# Antibody Replacements Against a YlxP-like Protein

The target is a YlxP-like protein from Actinomycetota: MFTGILTLDLRLGDVHSLKEKRGVVRPILAEVRRRFEVAVAEVGHLDLHRRSLIGVAVIAADAAHCRHVLEACERWVADRPDVELLSAHQRLVGEEDDE

The starting antibody Fv, numbered sequentially along each chain, is: VH: EVQLVESGGGLVQPGGSLRLSCAASGFAFEYRKMNWVRQAPGKGLEWVGDINKKFISYTTHYAESVKGRFTISRDDSKNSLYLQMNSLKTEDTAVYYCARGHFGNGGSSDRKYNENPWGQGTTVTVSS VL: DIVMTQTPLSLSVTPGQPASISCKSSQSLVLDDGFTELNWVLQKPGQSPQRLIYEVSKRDSGVPDRFSGSGSGTDFTLKISRVEAEDVGVYYCMQDLGLPTFGQGTKLEIK

A model of the two together, with the target as the first chain:
Amino acid sequence: MFTGILTLDLRLGDVHSLKEKRGVVRPILAEVRRRFEVAVAEVGHLDLHRRSLIGVAVIAADAAHCRHVLEACERWVADRPDVELLSAHQRLVGEEDDE
Amino acid sequence: EVQLVESGGGLVQPGGSLRLSCAASGFAFEYRKMNWVRQAPGKGLEWVGDINKKFISYTTHYAESVKGRFTISRDDSKNSLYLQMNSLKTEDTAVYYCARGHFGNGGSSDRKYNENPWGQGTTVTVSS
Amino acid sequence: DIVMTQTPLSLSVTPGQPASISCKSSQSLVLDDGFTELNWVLQKPGQSPQRLIYEVSKRDSGVPDRFSGSGSGTDFTLKISRVEAEDVGVYYCMQDLGLPTFGQGTKLEIK
């Protein structure tokens, strides 16, 4: 069993308050959850209105499937016209970690 | 490609009204904040105001010099931005530009959202 | 409002020589979100404005590498390493931290 984890650091243009930020981030979370059937939440930069750290998690039997799903999530978020993807980090946790 | 075309400028008397339009094409207009910027003859650039996207409730902001007299609106179904100017003063004489927010598009494959689109401007002259 | 002050307001440069334009803000543009919304805009004669530099130092697509931006806090600089005839026009710094405001502009001419 593998758990795939993706963190996406986003710049949010044209946002001037936390209320406006929620108007950008909430639709992103909802669409990622619906489209890819993953766990997703804002996990950092919560007090910054022009930045957001989004965490994504998926569980699968094999690592290749986890990577595929997370790559699809990353691509979909990166293609949005109103955000800029600053960085993305994938991490796999599973039997291959032998710890 | 990205295009912004202003229209509706003209000669108007002090105290009069005028409505400017900006037609946008070549990008996802509904996702972007839009700006009005003006330039008086022989002077520098002055930001007039902006209007944000639907997801941020079309929130608007205005420069102090125009607040209460100018109203910005947009119609996402027509890819159009508007500036309603009331109680015009001679100081409002300028070329008026529409401009997309300069923020990068976040898209890796669609470079047209990284362009710096300004329109060619429309001239407003306020004189008696 | 954040006031942006440019110096010099006019600059005459021999072709091939460097040029430097200063921009100062009335308050710090540095925030803890990792961004500084300081931009440089050029208006060539008879043309609409165009952005050259965003986020202090990032060049827009198609902007030659002889243009560079630097600075932090309240003090920012645009440098042209070797001025060419096509660089003539008026240069504005602009902030987008608060409500957008522009500097007064610096007119660059070839002597």

All structures and binding effects described here are computed predictions, not measurements.

## The loops around target Arg11 and Asp14

The starting design is the first template. The first mutant combines heavy-chain Gly101Asp and Phe103Tyr; the glycine grazes target Asp14, and the phenylalanine has no steady partner. The pair is predicted to weaken binding. No reliable pose emerges, though repulsion between the two aspartates is plausible.

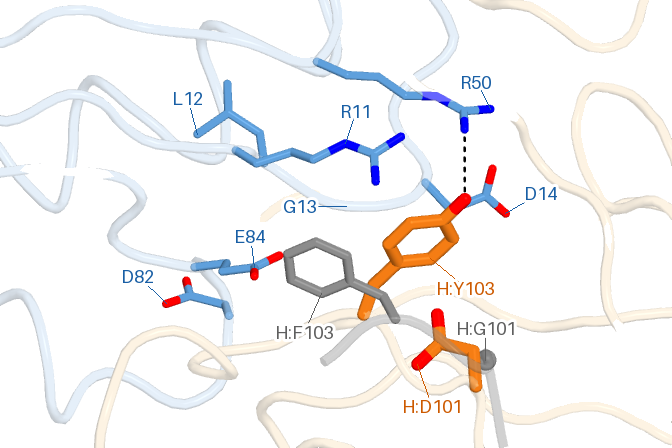
Heavy-chain Gly101Asp and Phe103Tyr near target Arg11 and Asp14, with old side chains gray, new ones orange and target residues blue. These views use one predicted model apiece and draw its polar contacts as dashes; a bond that most other predictions lack is treated as absent in the text.

Light-chain Phe35Tyr and Asp96Asn alter a ring lying against target Arg11 and Leu86 and an acid sharing a backbone hydrogen bond with target Arg50. Together they likely make a far looser binder. The mutant cannot be placed confidently, so contacts offer no explanation.

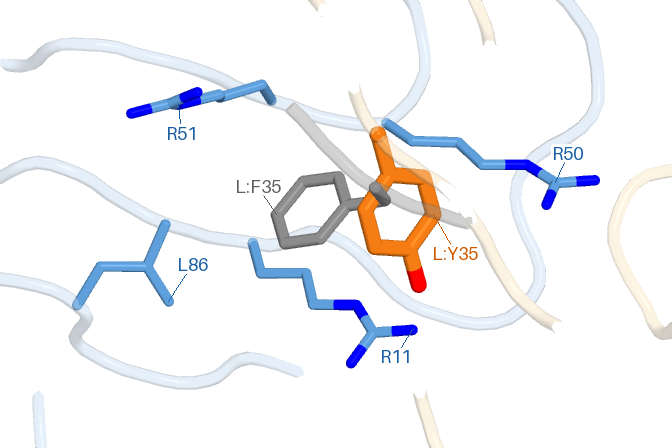
Light-chain Phe35Tyr, overlaid on the template's pose, near target Arg11 and Leu86.

Heavy-chain Asn105Gly changes a residue without steady contacts, while light-chain Glu37Tyr replaces salt bridges to target Arg11 and Arg50. The model estimates that they boost binding, and this mutant becomes the template. Tyr37 rests against both arginines, and Gly105 skims target Arg11, Gly13 and Glu84. Either aromatic packing or a more flexible loop could be responsible.

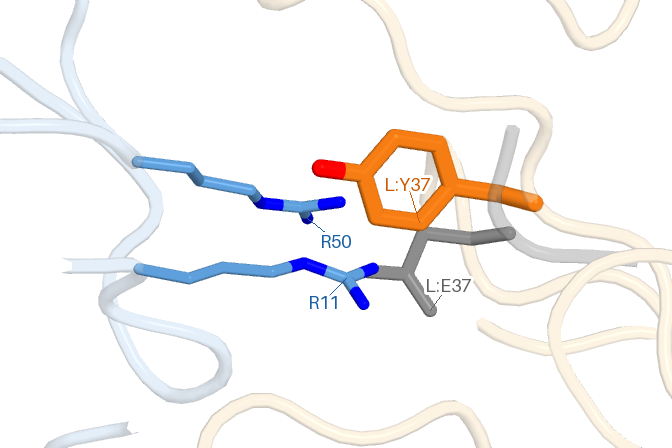
Light-chain Glu37Tyr beside target Arg11 and Arg50.

Light-chain Tyr37His next changes only the ring touching those arginines. The modelled association deteriorates sharply, with no dependable pose. Histidine may suit this site poorly because it offers neither tyrosine's broad face nor glutamate's negative charge.

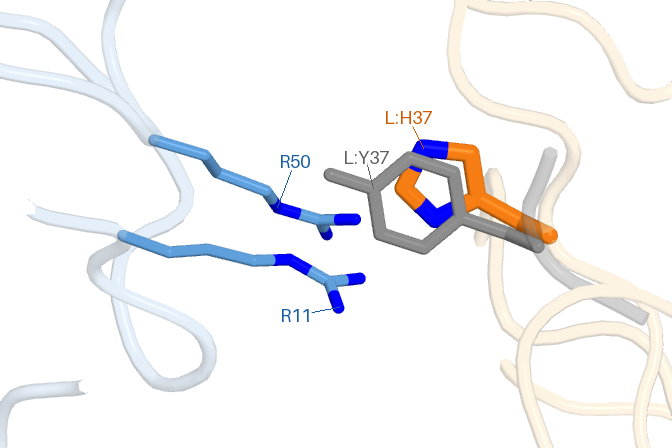
Light-chain Tyr37His, overlaid on the template's pose, beside target Arg11 and Arg50.

Light-chain Phe35Arg replaces the ring against target Arg11 and Leu86. It is expected to weaken the complex greatly. Arg35 still meets target Arg11 but leaves Leu86, and light-chain Asp33 loses its backbone hydrogen bond to target Arg51. Repulsion between the adjacent arginines is the likely cause.

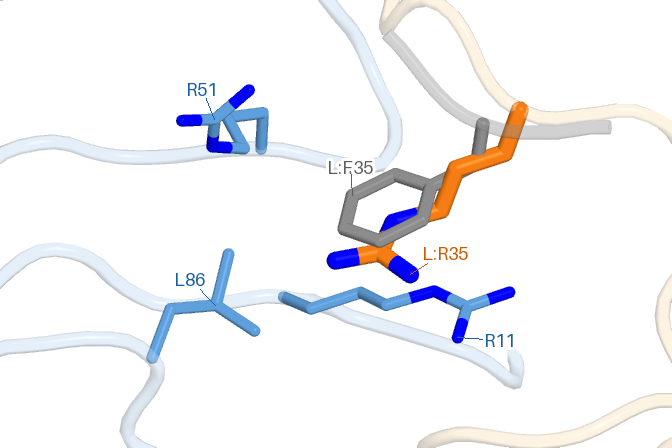
Light-chain Phe35Arg near target Arg11, Arg51 and Leu86.

Light-chain Phe35Asp puts the opposite charge there, alongside light-chain Asp96Trp at the backbone contact with target Arg50. The prediction is a loss in affinity. Asp35 forms salt bridges with target Arg11 and Arg51, and Trp96 reaches target Gly13 and Asp14, but the pose shifts and heavy-chain Tyr31, Asn52 and Ile56 lose contacts. The local gains apparently cannot repay those losses.

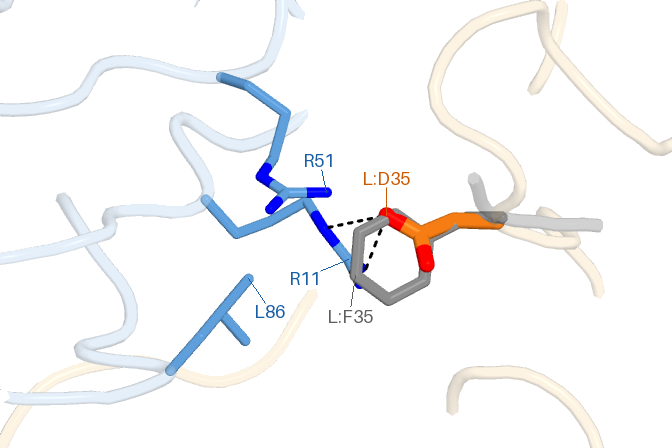
Light-chain Phe35Asp near target Arg11, Arg51 and Leu86.

## The target's acidic residues

Heavy-chain Asp110Arg reverses the charge of a residue with no steady partner. It is predicted to strengthen binding and is carried into the template. Arg110 lies against target Asp79 and forms a salt bridge, suggesting that complementary charge extends the interface onto this helix.

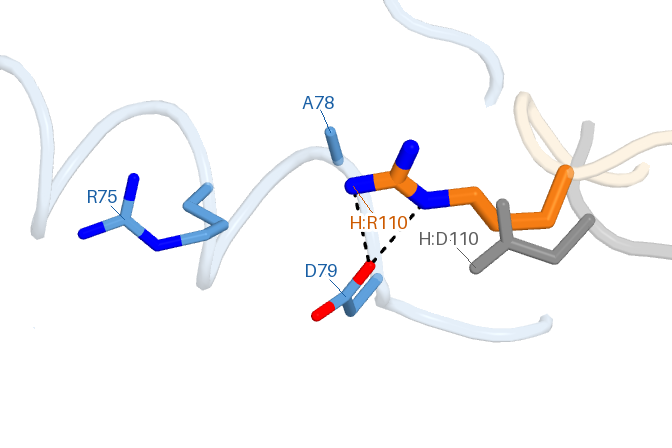
Heavy-chain Asp110Arg near target Arg75, Ala78 and Asp79.

Heavy-chain Lys53Ala and Gly105Pro replace a lysine paired with target Asp82 and the glycine skimming target Arg11, Gly13 and Glu84. The mutant likely binds far more loosely than the template. Pro105 meets target Arg11, but Ala53 has no lasting contact, and heavy-chain Arg32 and Lys33 lose bonds to target Asp14. Lost charge or a stiffened loop could each contribute.

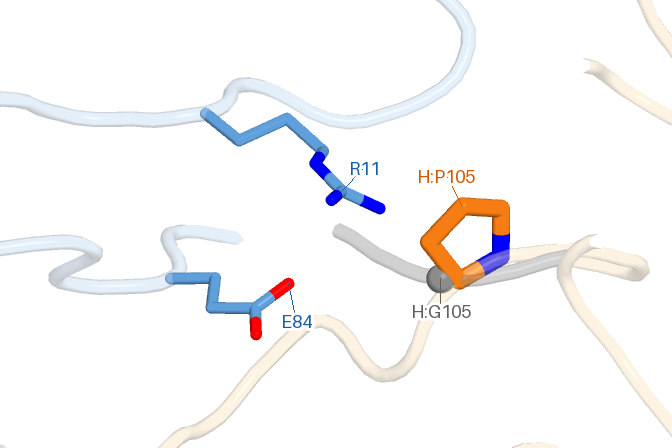
Heavy-chain Gly105Pro near target Arg11 and Glu84.

Light-chain Asp96Asn now appears alone, at the backbone contact with target Arg50. The model estimates diminished binding. Asn96 keeps that contact and adds a hydrogen bond to target Asp14, which trades its salt bridge with heavy-chain Arg32 for one with Lys33 and loses its backbone bond to that lysine. The rearranged network seems less favorable.

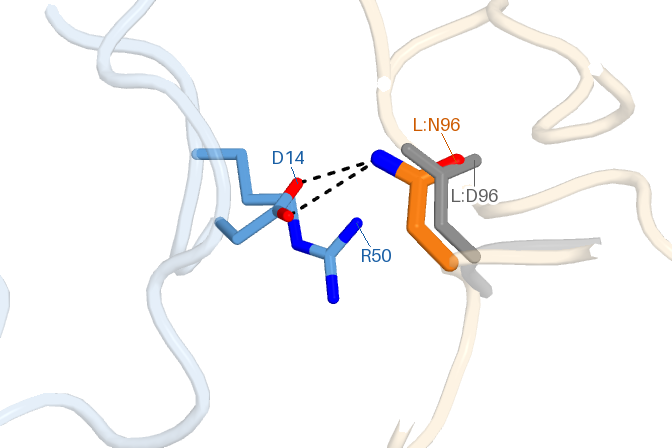
Light-chain Asp96Asn near target Asp14 and Arg50.

Heavy-chain Asn52Arg and His102Phe replace two residues hydrogen-bonded to target Asp14; the histidine also touches target Gly13. The predicted association deteriorates. Arg52 forms salt bridges with target Asp14 and Glu20 and a hydrogen bond with His16, but Phe102 disengages and the pose shifts. Added charge pairs may be no substitute for the original geometry.

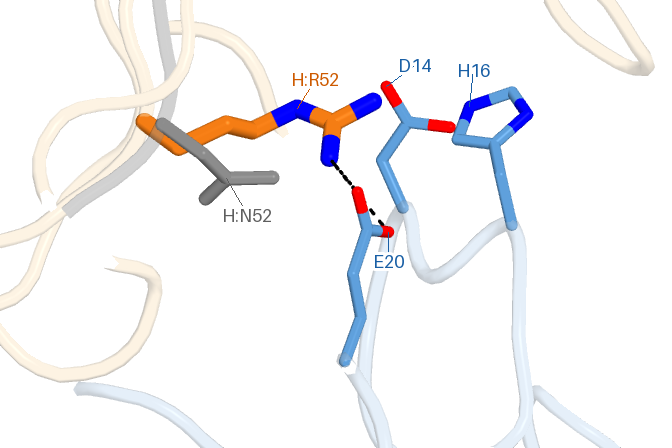
Heavy-chain Asn52Arg near target Asp14, His16 and Glu20.

Heavy-chain Phe55Asn and Gly101Gln change the ring on target Pro27 and the glycine grazing target Asp14. They are expected to weaken the complex. Asn55 meets target Gly23 instead, Gln101 still only brushes Asp14, and heavy-chain His102 and Gly106 lose contacts with target Gly13. The missing ring or a crowded loop could explain this.

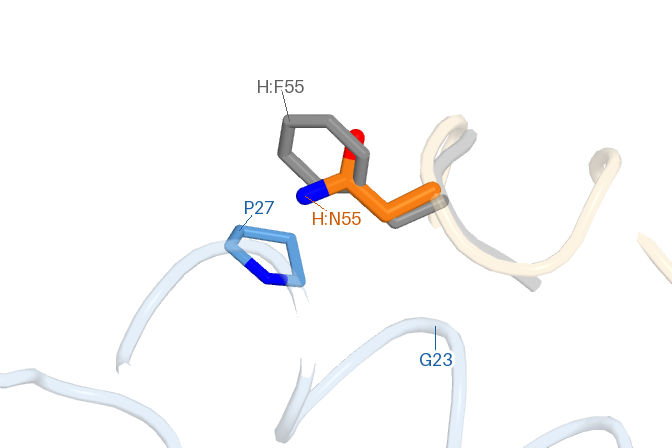
Heavy-chain Phe55Asn near target Gly23 and Pro27.

Heavy-chain Tyr31Glu replaces a ring against target Pro81 and Asp82, while heavy-chain Gly105Ser enlarges the glycine near target Arg11 and Gly13. The computed result is a large loss in affinity. Both new residues make only glancing contact. Glutamate plausibly sacrifices packing and repels target Asp82, although the serine may also contribute.

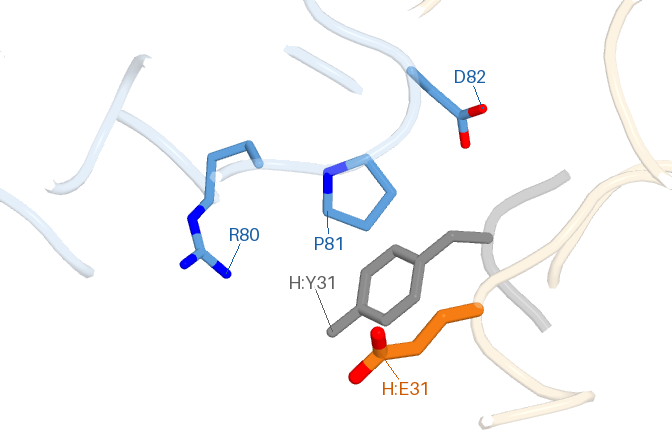
Heavy-chain Tyr31Glu near target Arg80, Pro81 and Asp82.

Heavy-chain Lys53Ala now changes the partner of target Asp82 on its own. It is predicted to weaken binding greatly. Ala53 finds no steady contact, and heavy-chain Arg32 leaves target Asp14 for Asp82. The lysine thus seems to support contacts at both acids, and its removal could account for the earlier Gly105Pro double mutant's result.

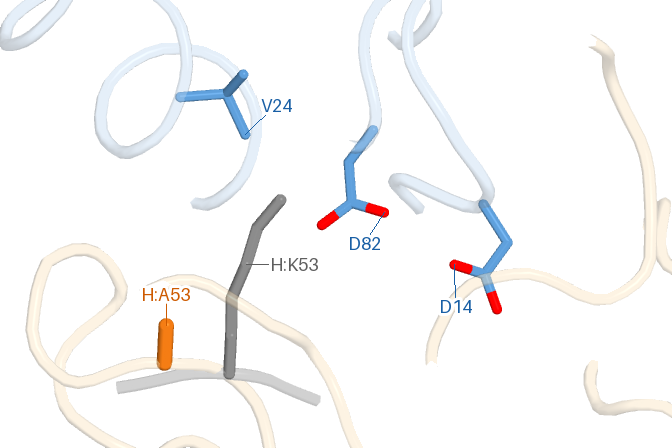
Heavy-chain Lys53Ala near target Asp14, Val24 and Asp82.

Heavy-chain Thr59Tyr and Arg110Trp replace a light touch on target Glu20 and the salt bridge to target Asp79. They likely make a much looser binder. Tyr59 engages target Lys19 and Glu20, and Trp110 touches Asp79 and hydrogen-bonds to its backbone. These contacts probably cannot offset the missing charge pair and losses at target Gly13 and Asp14.

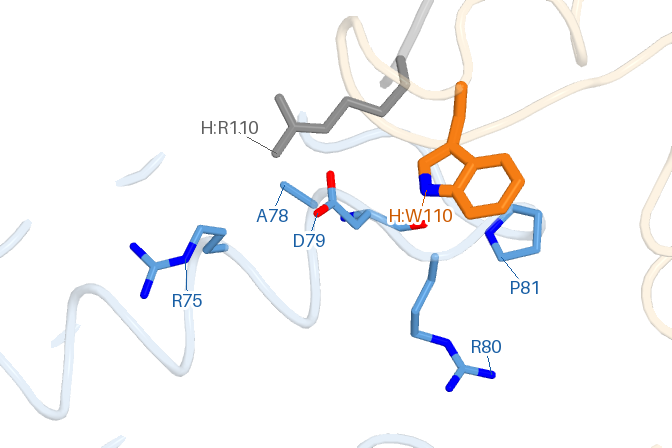
Heavy-chain Arg110Trp near target Ala78, Asp79 and Pro81.

## The surfaces around target Pro27, His49 and Pro81

Heavy-chain Phe55Trp and light-chain Phe35Tyr alter the rings on target Pro27 and on target Arg11 and Leu86, respectively. The model estimates boosted binding, and both enter the template. Trp55 stays on Pro27, while Tyr35 keeps Arg11 but leaves Leu86. Light-chain Leu31 gains packing against target His49 and Arg50. A broader ring over the proline or a resettled light-chain loop may help, but neither replacement can be credited alone.

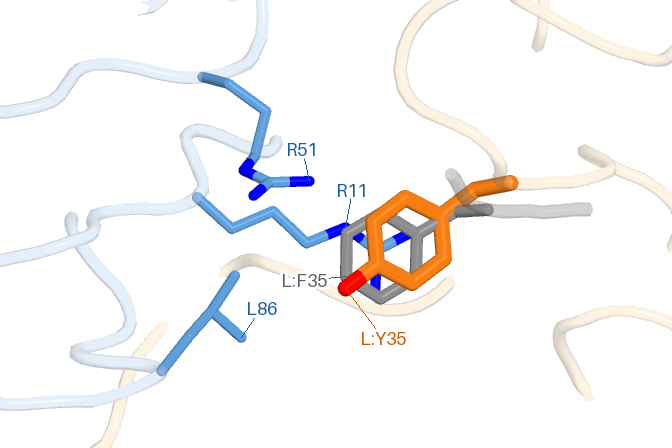
Light-chain Phe35Tyr near target Arg11, Arg51 and Leu86.

Heavy-chain Arg110Lys changes the partner of target Asp79, and light-chain Leu31Tyr changes the leucine against target His49 and Arg50. The modelled association deteriorates. Tyr31 hydrogen-bonds to His49 but leaves Arg50, while Lys110 touches Asp79 without a salt bridge. Positive charge alone may be insufficient without arginine's reach and shape.

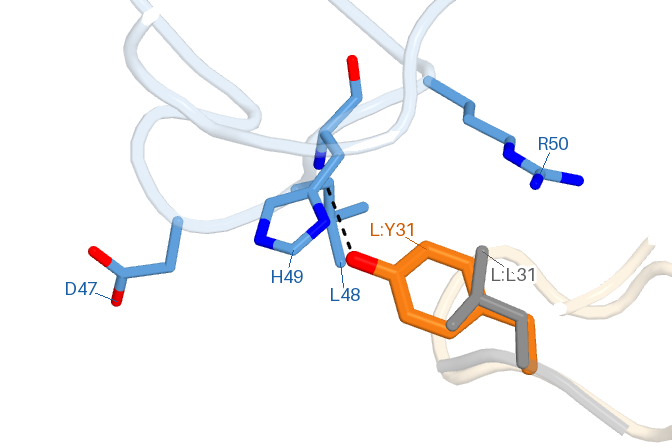
Light-chain Leu31Tyr near target Leu48, His49 and Arg50.

Heavy-chain Gly105Glu and Ser108Phe enlarge a glycine skimming target Arg11 and Gly13 and a serine against target Pro81. They are expected to weaken the complex severely. Glu105 has no stable partner, and Phe108 spreads over target Gly13 and Asp82 through Glu84. Heavy-chain Ser109 and light-chain Asp96 lose hydrogen bonds to the target, suggesting that this loop accommodates bulk poorly.

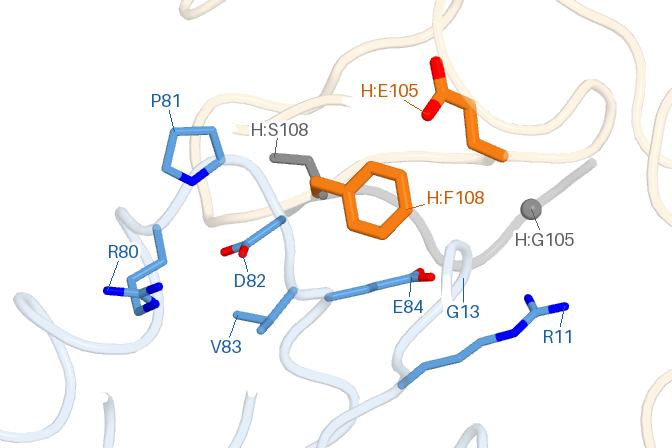
Heavy-chain Gly105Glu and Ser108Phe near target Gly13, Pro81 and Glu84.

Heavy-chain Lys53His and Trp55Tyr change the partners of target Asp82 and Pro27. The prediction is a large loss in affinity. No trustworthy pose is available, but a mostly neutral histidine would probably fail to preserve the lysine's salt bridge.

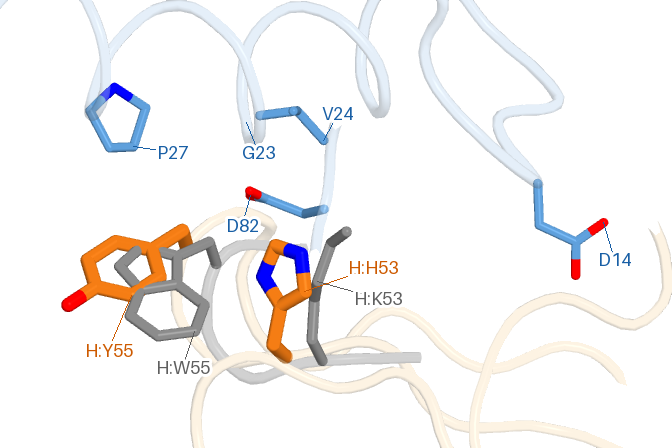
Heavy-chain Lys53His and Trp55Tyr near target Pro27 and Asp82.

## The whole interface

The best design in the series carries heavy-chain Phe55Trp, Asn105Gly and Asp110Arg with light-chain Phe35Tyr and Glu37Tyr. It is predicted to bind far better than the starting design, with moderate confidence in its interface.

Its sequence is: VH: EVQLVESGGGLVQPGGSLRLSCAASGFAFEYRKMNWVRQAPGKGLEWVGDINKKWISYTTHYAESVKGRFTISRDDSKNSLYLQMNSLKTEDTAVYYCARGHFGGGGSSRRKYNENPWGQGTTVTVSS VL: DIVMTQTPLSLSVTPGQPASISCKSSQSLVLDDGYTYLNWVLQKPGQSPQRLIYEVSKRDSGVPDRFSGSGSGTDFTLKISRVEAEDVGVYYCMQDLGLPTFGQGTKLEIK

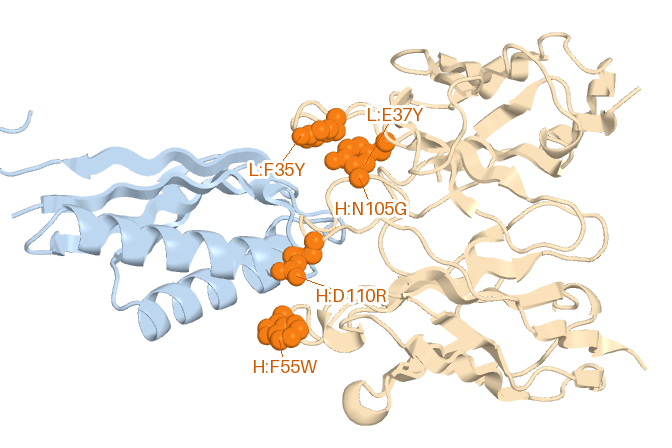
The final complex, with the target pale blue, the antibody pale orange and side chains differing from the start as orange spheres.

On the heavy chain, the predictions favor basic side chains facing the target's acids: Lys53 for target Asp82 and Arg110 for target Asp79, each supported by a single replacement. Paired replacements suggest, less firmly, keeping aromatic Tyr31 and Trp55 against target Pro81 and Pro27, and small residues at heavy-chain positions 101, 105 and 108.

On the light chain, they favor tyrosines at positions 35 and 37, facing target Arg11 and Arg50, and aspartate at position 96. They disfavor arginine at 35, histidine at 37 and asparagine at 96.

Across both chains, the predictions favor preserving the network that heavy-chain Arg32, Lys33, Asn52, His102 and Gly106 form around target Gly13 and Asp14. Mutants that disturb it fare worse even when they gain contacts elsewhere.